# Reading a nanobody interface on a Lactococcus acetyltransferase

Target, an acetyltransferase from Lactococcus fujiensis (possibly one domain): MKKIFNVITKIKKNRIKKRFGRTGDNFDIATDIALIGGQYISVGNNFLCGARSTIGAWDTYASQKYTPEILIGDNVRINSDLYITAINRITIGNNVLLGRNILITDNSHGSGTEQDFQVAPSLRKLCSKGEVHIEDNVWIGNNAVVLPNVTIGESSIIGANSVVTKNIPPKSVAVGNPAHIVVK

Starting nanobody: QVQLVESGGGLVQAGDSLRLSCAASGRTLFIRSMAWFRQAPGKEREFVAAILWKDGTTYYADSVRGRFTISKDNAKNTVNLRMNSLKSEDTAIYYCAARPVRNTGPPDDEENYAYWGQGTQVTVSS

The two are predicted to dock like this:
Amino acid sequence: MKKIFNVITKIKKNRIKKRFGRTGDNFDIATDIALIGGQYISVGNNFLCGARSTIGAWDTYASQKYTPEILIGDNVRINSDLYITAINRITIGNNVLLGRNILITDNSHGSGTEQDFQVAPSLRKLCSKGEVHIEDNVWIGNNAVVLPNVTIGESSIIGANSVVTKNIPPKSVAVGNPAHIVVK
Amino acid sequence: QVQLVESGGGLVQAGDSLRLSCAASGRTLFIRSMAWFRQAPGKEREFVAAILWKDGTTYYADSVRGRFTISKDNAKNTVNLRMNSLKSEDTAIYYCAARPVRNTGPPDDEENYAYWGQGTQVTVSS
């Protein structure tokens, strides 16, 4: 029973792996993830992604077309319940640790204009204020949110439950909603 | 990080064609564009052509438009420059360069390129 279950699980993981545009060695992902636009998603070596995560690169929404890209480096570990969506570009560098229940997005339903207010949210075009870049050696704590047009500099720490709305310098600790730098 | 190796340079006659190749290795997933620049003796380095890695959009300097073609091979992580109808004015050292994904500046500005090859000599004799 365990040997048959392990084979079935390995087959499912390999089928998910093949839906990615590019993968490195030692790829591991839970079988219950939602994957959209896998051809636009690349991961490096030693990628680990836990259960119930959604990884979405959207090339179409509400009759609009986009050229999305999600690029993930080496040694990235994602605990569980990640929600990452792109219509533009999201990059994650090497040696990044993502906790549980993290939101990362480069887009929104509309941009808050008067024209948008006359359209139901689900019918608004997706807009991107800018790319998201998470640099090397970053640790993002549980339940954090990373919004469009944000770069989190190398080796920085994002505290649990934080909402990152602006760039975070390298080697910094940021906490809160909106996130702010903690002075050493 | 990213290593770039050019090949294909040499001595040719005016009117000939030549194909340059640039092989990228290392952290190549994080390239936004690759480009060719050239430097003639006694002149400043100038933009030749660029290609965006995501969608293959190309850019050319006016002096080479219609004669040079830049292309990419994602599987081999290579960029090629086919140079047709070569002129003596095309004589230069040709450099391959790569722009990282974080750099959103113009594709024709050399300051936006973080990685550079050693260069390959192209000499066009009359």

The target site combines strand residues, including hydrophobic L71 and I72 and charged E69 and R89, with loops bearing R22, T67, D74, N88 and E131. Numbering is sequential along each chain, without an antibody scheme.

Every structure here, and every verdict on binding, is computed rather than measured. Each step mutates the reference, the best design so far, and is compared with it.

## The hydrophobic patch and its rim

Problem 1. The binder's F30 in CDR1 lies against target L71, I72, G73, T91 and I92, while R102 in CDR3 forms a salt bridge with target E135. What does F30W+R102K do?

Solution. Computed binding goes up, making this the reference. W30 covers L71, I72 and G73, and K102 keeps the bridge. Binder R27 loses its bridge to target D136, among other lost contacts, so the contacts do not explain the gain, and neither mutation earns credit alone.

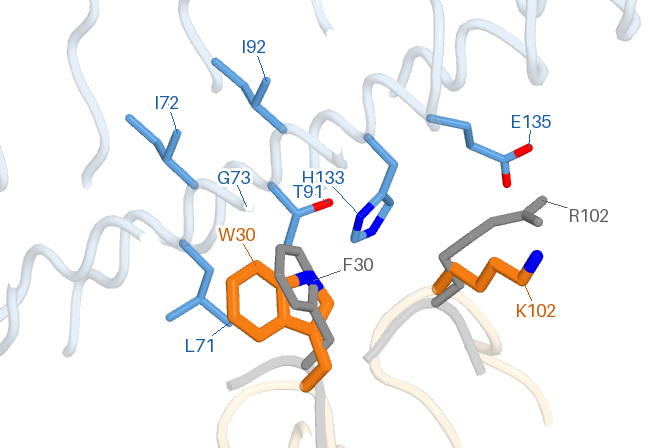
F30W+R102K beside target L71, I72 and E135, with old side chains gray, new ones orange and target residues blue. These views use one predicted model apiece and draw its polar contacts as dashes; the text follows the consensus of the predictions, so the two can differ.

Problem 2. Binder K54 in CDR2 rests against target T67 and hydrogen-bonds to the backbone of T67 and N88, close to the like-charged R89. How does K54Y fare?

Solution. It is predicted to bind far worse, and no reliable pose emerges. A rigid ring probably cannot reproduce the backbone bonds of lysine's flexible amine.

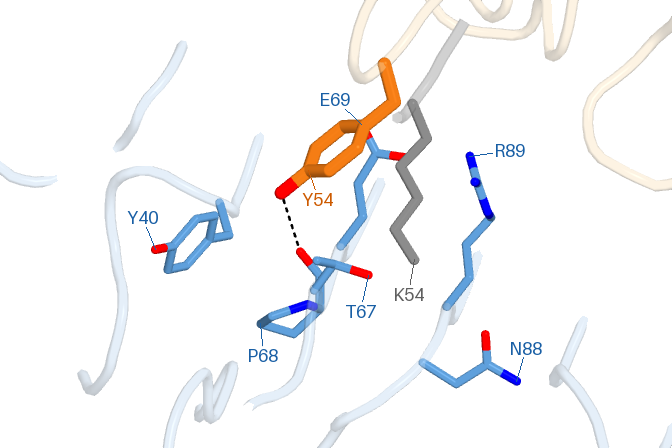
K54Y beside target T67, E69, N88 and R89.

Problem 3. Binder W30 covers target L71, I72 and G73. What follows from W30L?

Solution. The predicted effect is strongly negative, with no dependable binding position. Leucine is hydrophobic too, so the patch seems to need a broader, flatter side chain.

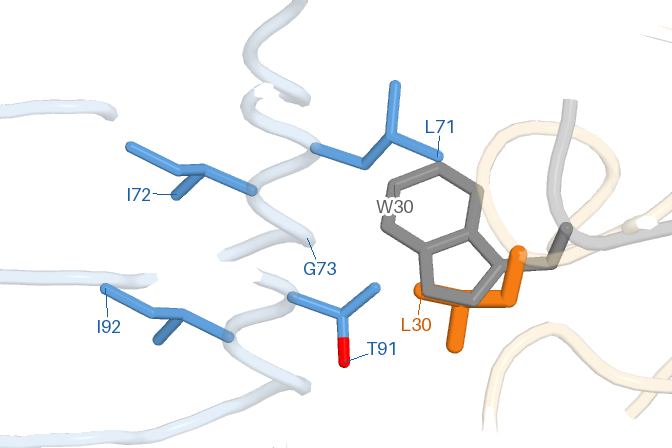
W30L beside target L71, I72 and G73.

Problem 4. Binder K54 reaches the target backbone at T67 and N88. What happens with the small, polar K54T?

Solution. This is a poorer predicted binder, and its placement is uncertain. Threonine can donate a hydrogen bond but is probably too short to reach.

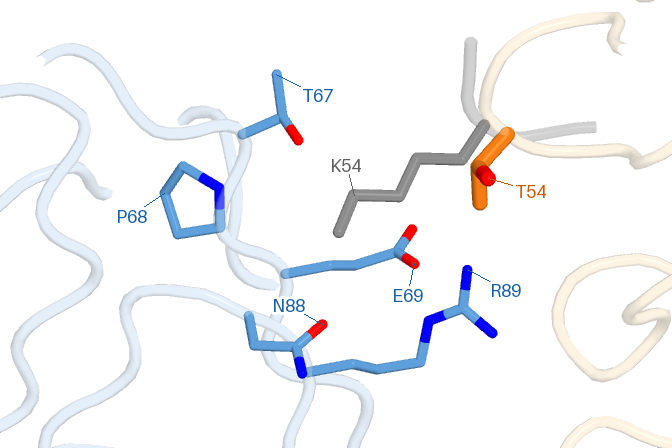
K54T beside target T67, N88 and R89.

## CDR1 and the charged surface

Problem 5. In the binder's CDR1, R27 grazes target G73 and N94, while R32 forms a salt bridge with E131 near R89. What is the effect of R27S+R32N?

Solution. Computed binding drops sharply and the pose becomes unreliable. Losing the E131 bridge is a plausible cause, though the mutations cannot be separated.

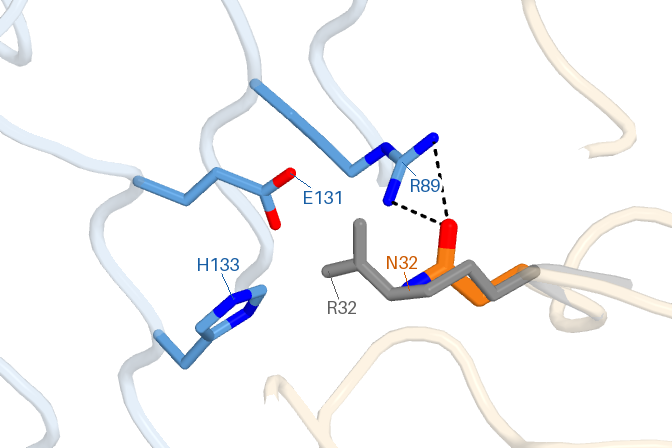
R32N beside target R89, E131 and H133.

Problem 6. Binder L29 in CDR1 leans on target R22. How does L29E compare?

Solution. It is expected to be a stronger binder and becomes the reference. E29 forms a salt bridge with R22 and also touches S42 and L71. Elsewhere, binder R27 pairs with target D74, K54 meets E69 and V101 meets L71. Matching R22's charge probably helps settle the loop.

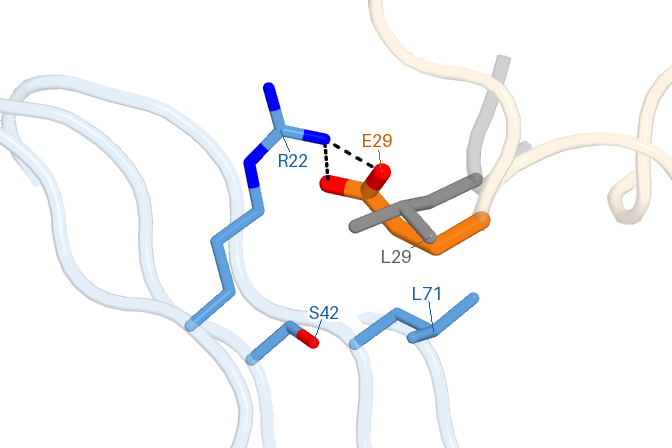
L29E beside target R22, S42 and L71.

## CDR3 and its neighbors

Problem 7. Binder T104 in CDR3 only brushes target E131 and H133. What does T104Q do?

Solution. The predicted effect is positive, and Q104 is carried forward. It brushes the same residues, so the contacts offer no clear explanation, although a longer polar side chain may suit this polar edge.

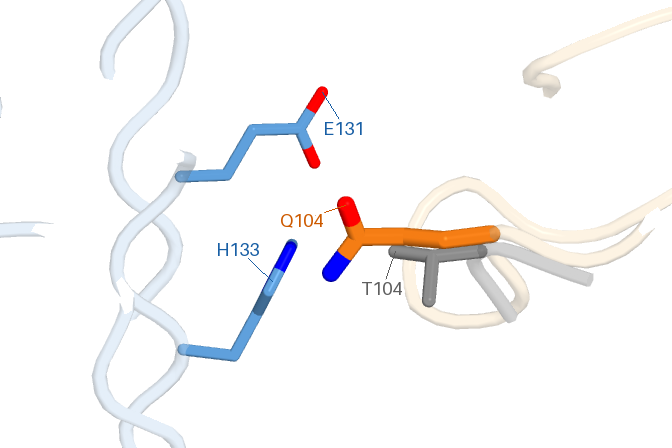
T104Q beside target E131 and H133.

Problem 8. Binder V101 in CDR3 sits against target L71. What comes of V101R?

Solution. The variant is predicted to bind much worse and cannot be placed with confidence. Arginine likely brings too much bulk and charge between L71 and R89.

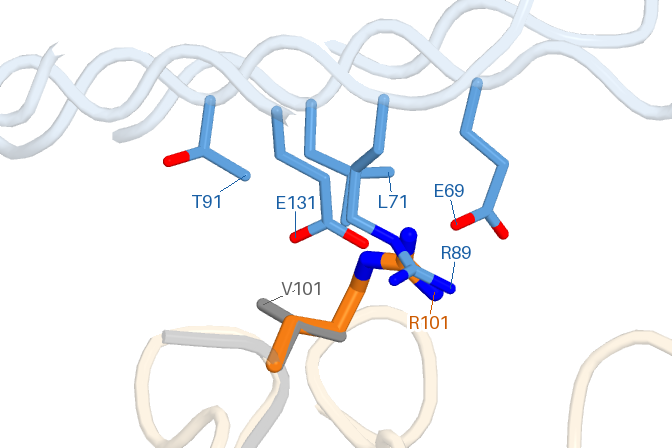
V101R, overlaid on the reference pose, beside target L71, R89 and T91.

Problem 9. Binder R27 and R32 now pair with target D74 and E131, respectively. How does R27N+R32Y fare?

Solution. Computed binding falls steeply, leaving no trustworthy pose. Both replacements can form hydrogen bonds, but these presumably cannot substitute for the charge pairing.

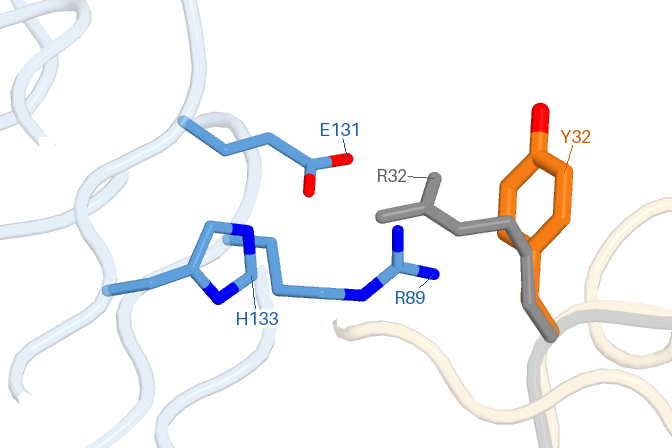
R32Y, overlaid on the reference pose, beside target R89, E131 and H133.

Problem 10. Binder E29 bridges to target R22, and both E29 and V101 touch L71. What does E29L+V101T do?

Solution. The result is a far poorer predicted binder. L29 touches R22 without a salt bridge, and T101 only skims L71 and its neighbors. Binder Q104 gains contact with target E131, but R27 loses D74 and W30 loses T91. Undoing step 6 probably contributes, while threonine's share is unknown.

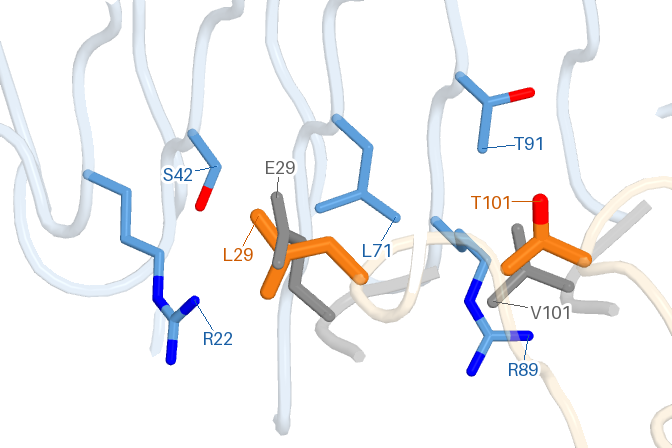
E29L+V101T beside target R22, L71 and T91.

Problem 11. Binder V101 makes a hydrophobic contact with target L71. What about V101L?

Solution. The predicted effect is strongly negative. L101 lies against R89 instead. Binder Q104 gains target E131, but R27 loses D74, E29 loses L71 and K54 loses its bond to N88. Even slightly more bulk appears to shift the whole interface.

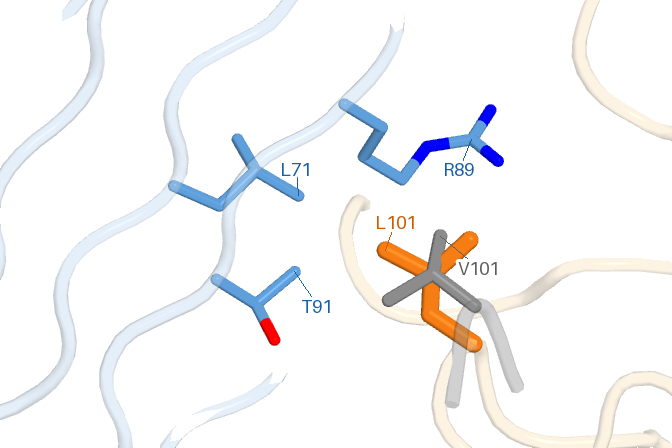
V101L beside target L71, R89 and T91.

## The CDR1 arginines and tryptophan

Problem 12. Binder R27 pairs with target D74, and W30 now covers L71, I72 and T91. What follows from R27L+W30S?

Solution. This is expected to be a much weaker binder, with no settled pose. It gives up both a charge pair and a broad hydrophobic surface, and either loss could matter.

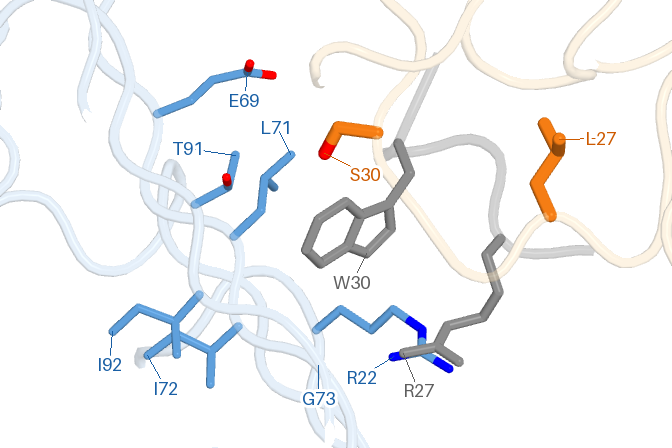
R27L+W30S, overlaid on the reference pose, beside target L71, I72 and T91.

Problem 13. Binder R27 and R32 face the target's acidic D74 and E131. How does R27D+R32W compare?

Solution. Computed binding goes far down, and the modelled placement is unreliable. D27 could repel D74, while W32 offers E131 bulk without an opposite charge.

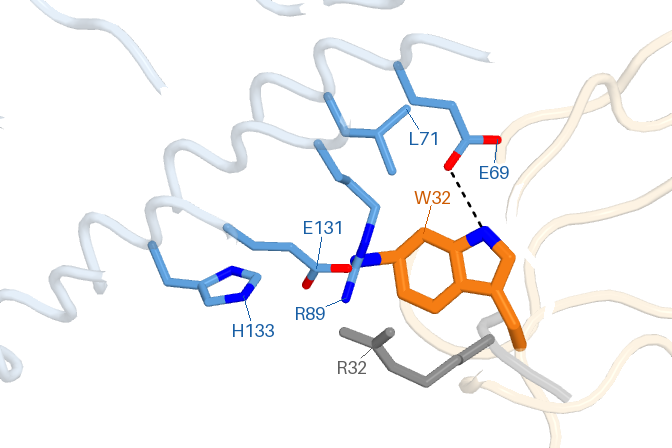
R32W beside target R89, E131 and H133.

Problem 14. Binder W30 lies across target L71, I72 and T91. What does W30S do alone?

Solution. It is predicted to bind far worse, without a convincing pose. Serine probably leaves the patch uncovered. This mutation could account for step 12 by itself, so the effect of R27L remains unknown.

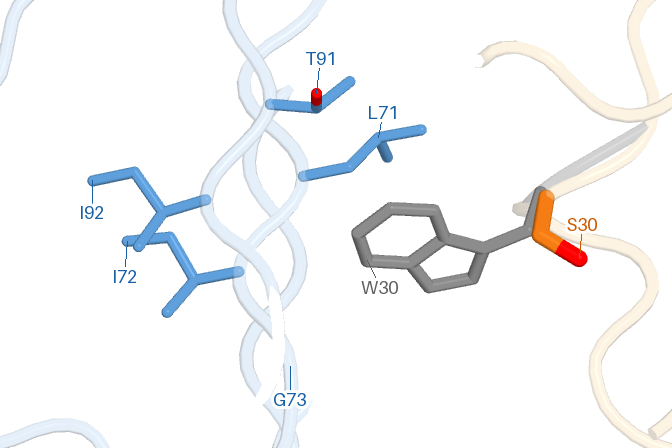
W30S, overlaid on the reference pose, beside target L71, I72 and T91.

## Around target R89 and the CDR2 loop

Problem 15. Binder R32 bridges to target E131, while K54 bonds to the T67 and N88 backbone and touches T67, E69 and R89. What is the effect of R32K+K54R?

Solution. The predicted effect is heavily negative. Yet K32 keeps the bridge, and R54 keeps the backbone bonds and adds a hydrogen bond to N88, though it no longer rests against T67. The contacts hardly explain so large a drop, but side-chain shape may matter alongside charge.

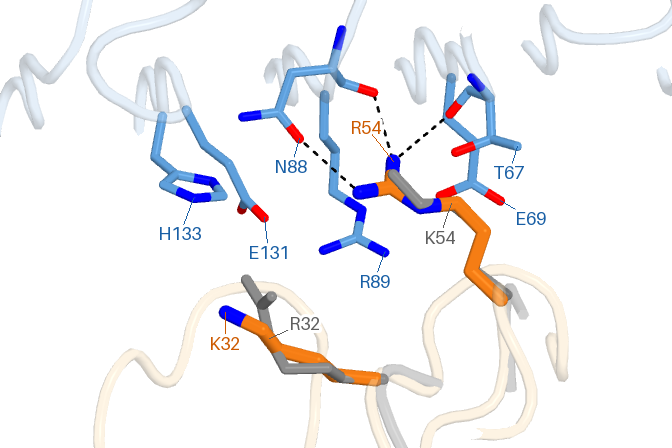
R32K+K54R beside target T67, N88, R89 and E131.

Problem 16. Binder R27 and R32 hold salt bridges to target D74 and E131. How does R27Y+R32L fare?

Solution. This is a much poorer predicted binder, with no credible pose. As in the other replacements of both arginines, lost attraction to the acidic residues is the likely cause.

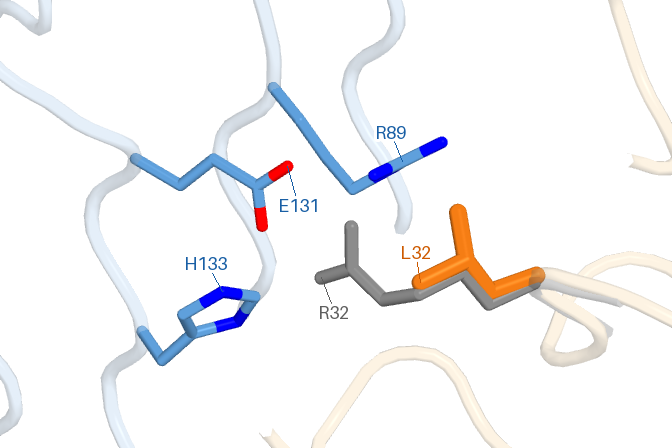
R32L, overlaid on the reference pose, beside target R89, E131 and H133.

Problem 17. Binder L52 and W53 in CDR2 have no lasting contact with the target. What does L52Q+W53Q do?

Solution. Computed binding goes up, and this becomes the reference. Neither glutamine makes steady contact, but neighboring K54 gains another hydrogen bond to target T67. The pair may act indirectly by adjusting the loop.

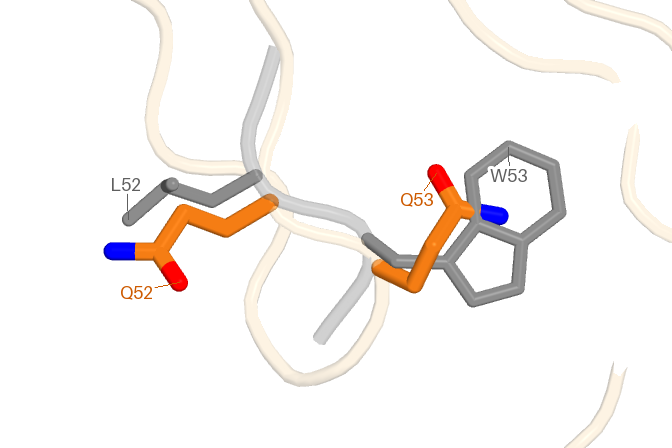
L52Q+W53Q, with no target residue close enough to be drawn.

## What this target wants

The best design overall carries L29E+F30W+L52Q+W53Q+R102K+T104Q. It is predicted to bind far better than the start, with moderate confidence in the modelled interface.

Final nanobody: QVQLVESGGGLVQAGDSLRLSCAASGRTEWIRSMAWFRQAPGKEREFVAAIQQKDGTTYYADSVRGRFTISKDNAKNTVNLRMNSLKSEDTAIYYCAARPVKNQGPPDDEENYAYWGQGTQVTVSS

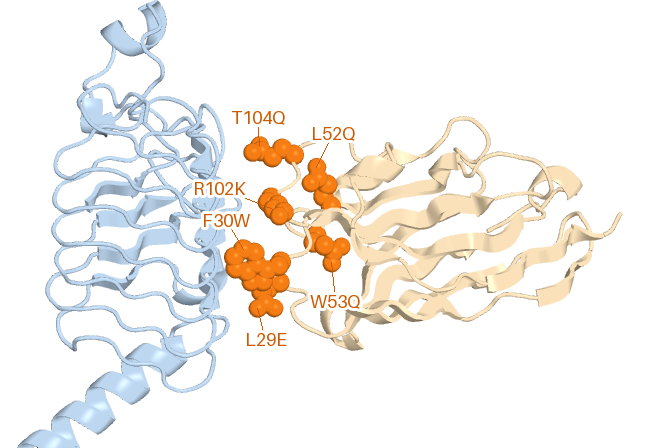
The final complex, with the target pale blue, the binder pale orange and side chains that differ from the start as orange spheres.

The predictions favor a large aromatic at binder position 30, over target L71, I72, G73 and T91, and compact valine at 101 against L71. Around that core they favor glutamate at 29 for target R22 and lysine at 54 for the backbone of T67 and N88. Arginines at 27 and 32 match target D74 and E131, although neither was changed alone. Glutamine suits 104, where it hydrogen-bonds to target H133 in the final model, and glutamines at 52 and 53 are favored as a pair.

The predictions argue against smaller, nonaromatic residues at binder position 30, bulkier ones at 101, tyrosine or threonine at 54, and removing both CDR1 arginines. Even exchanging lysine and arginine between 32 and 54 is disfavored, so preserving charge alone does not appear to be enough.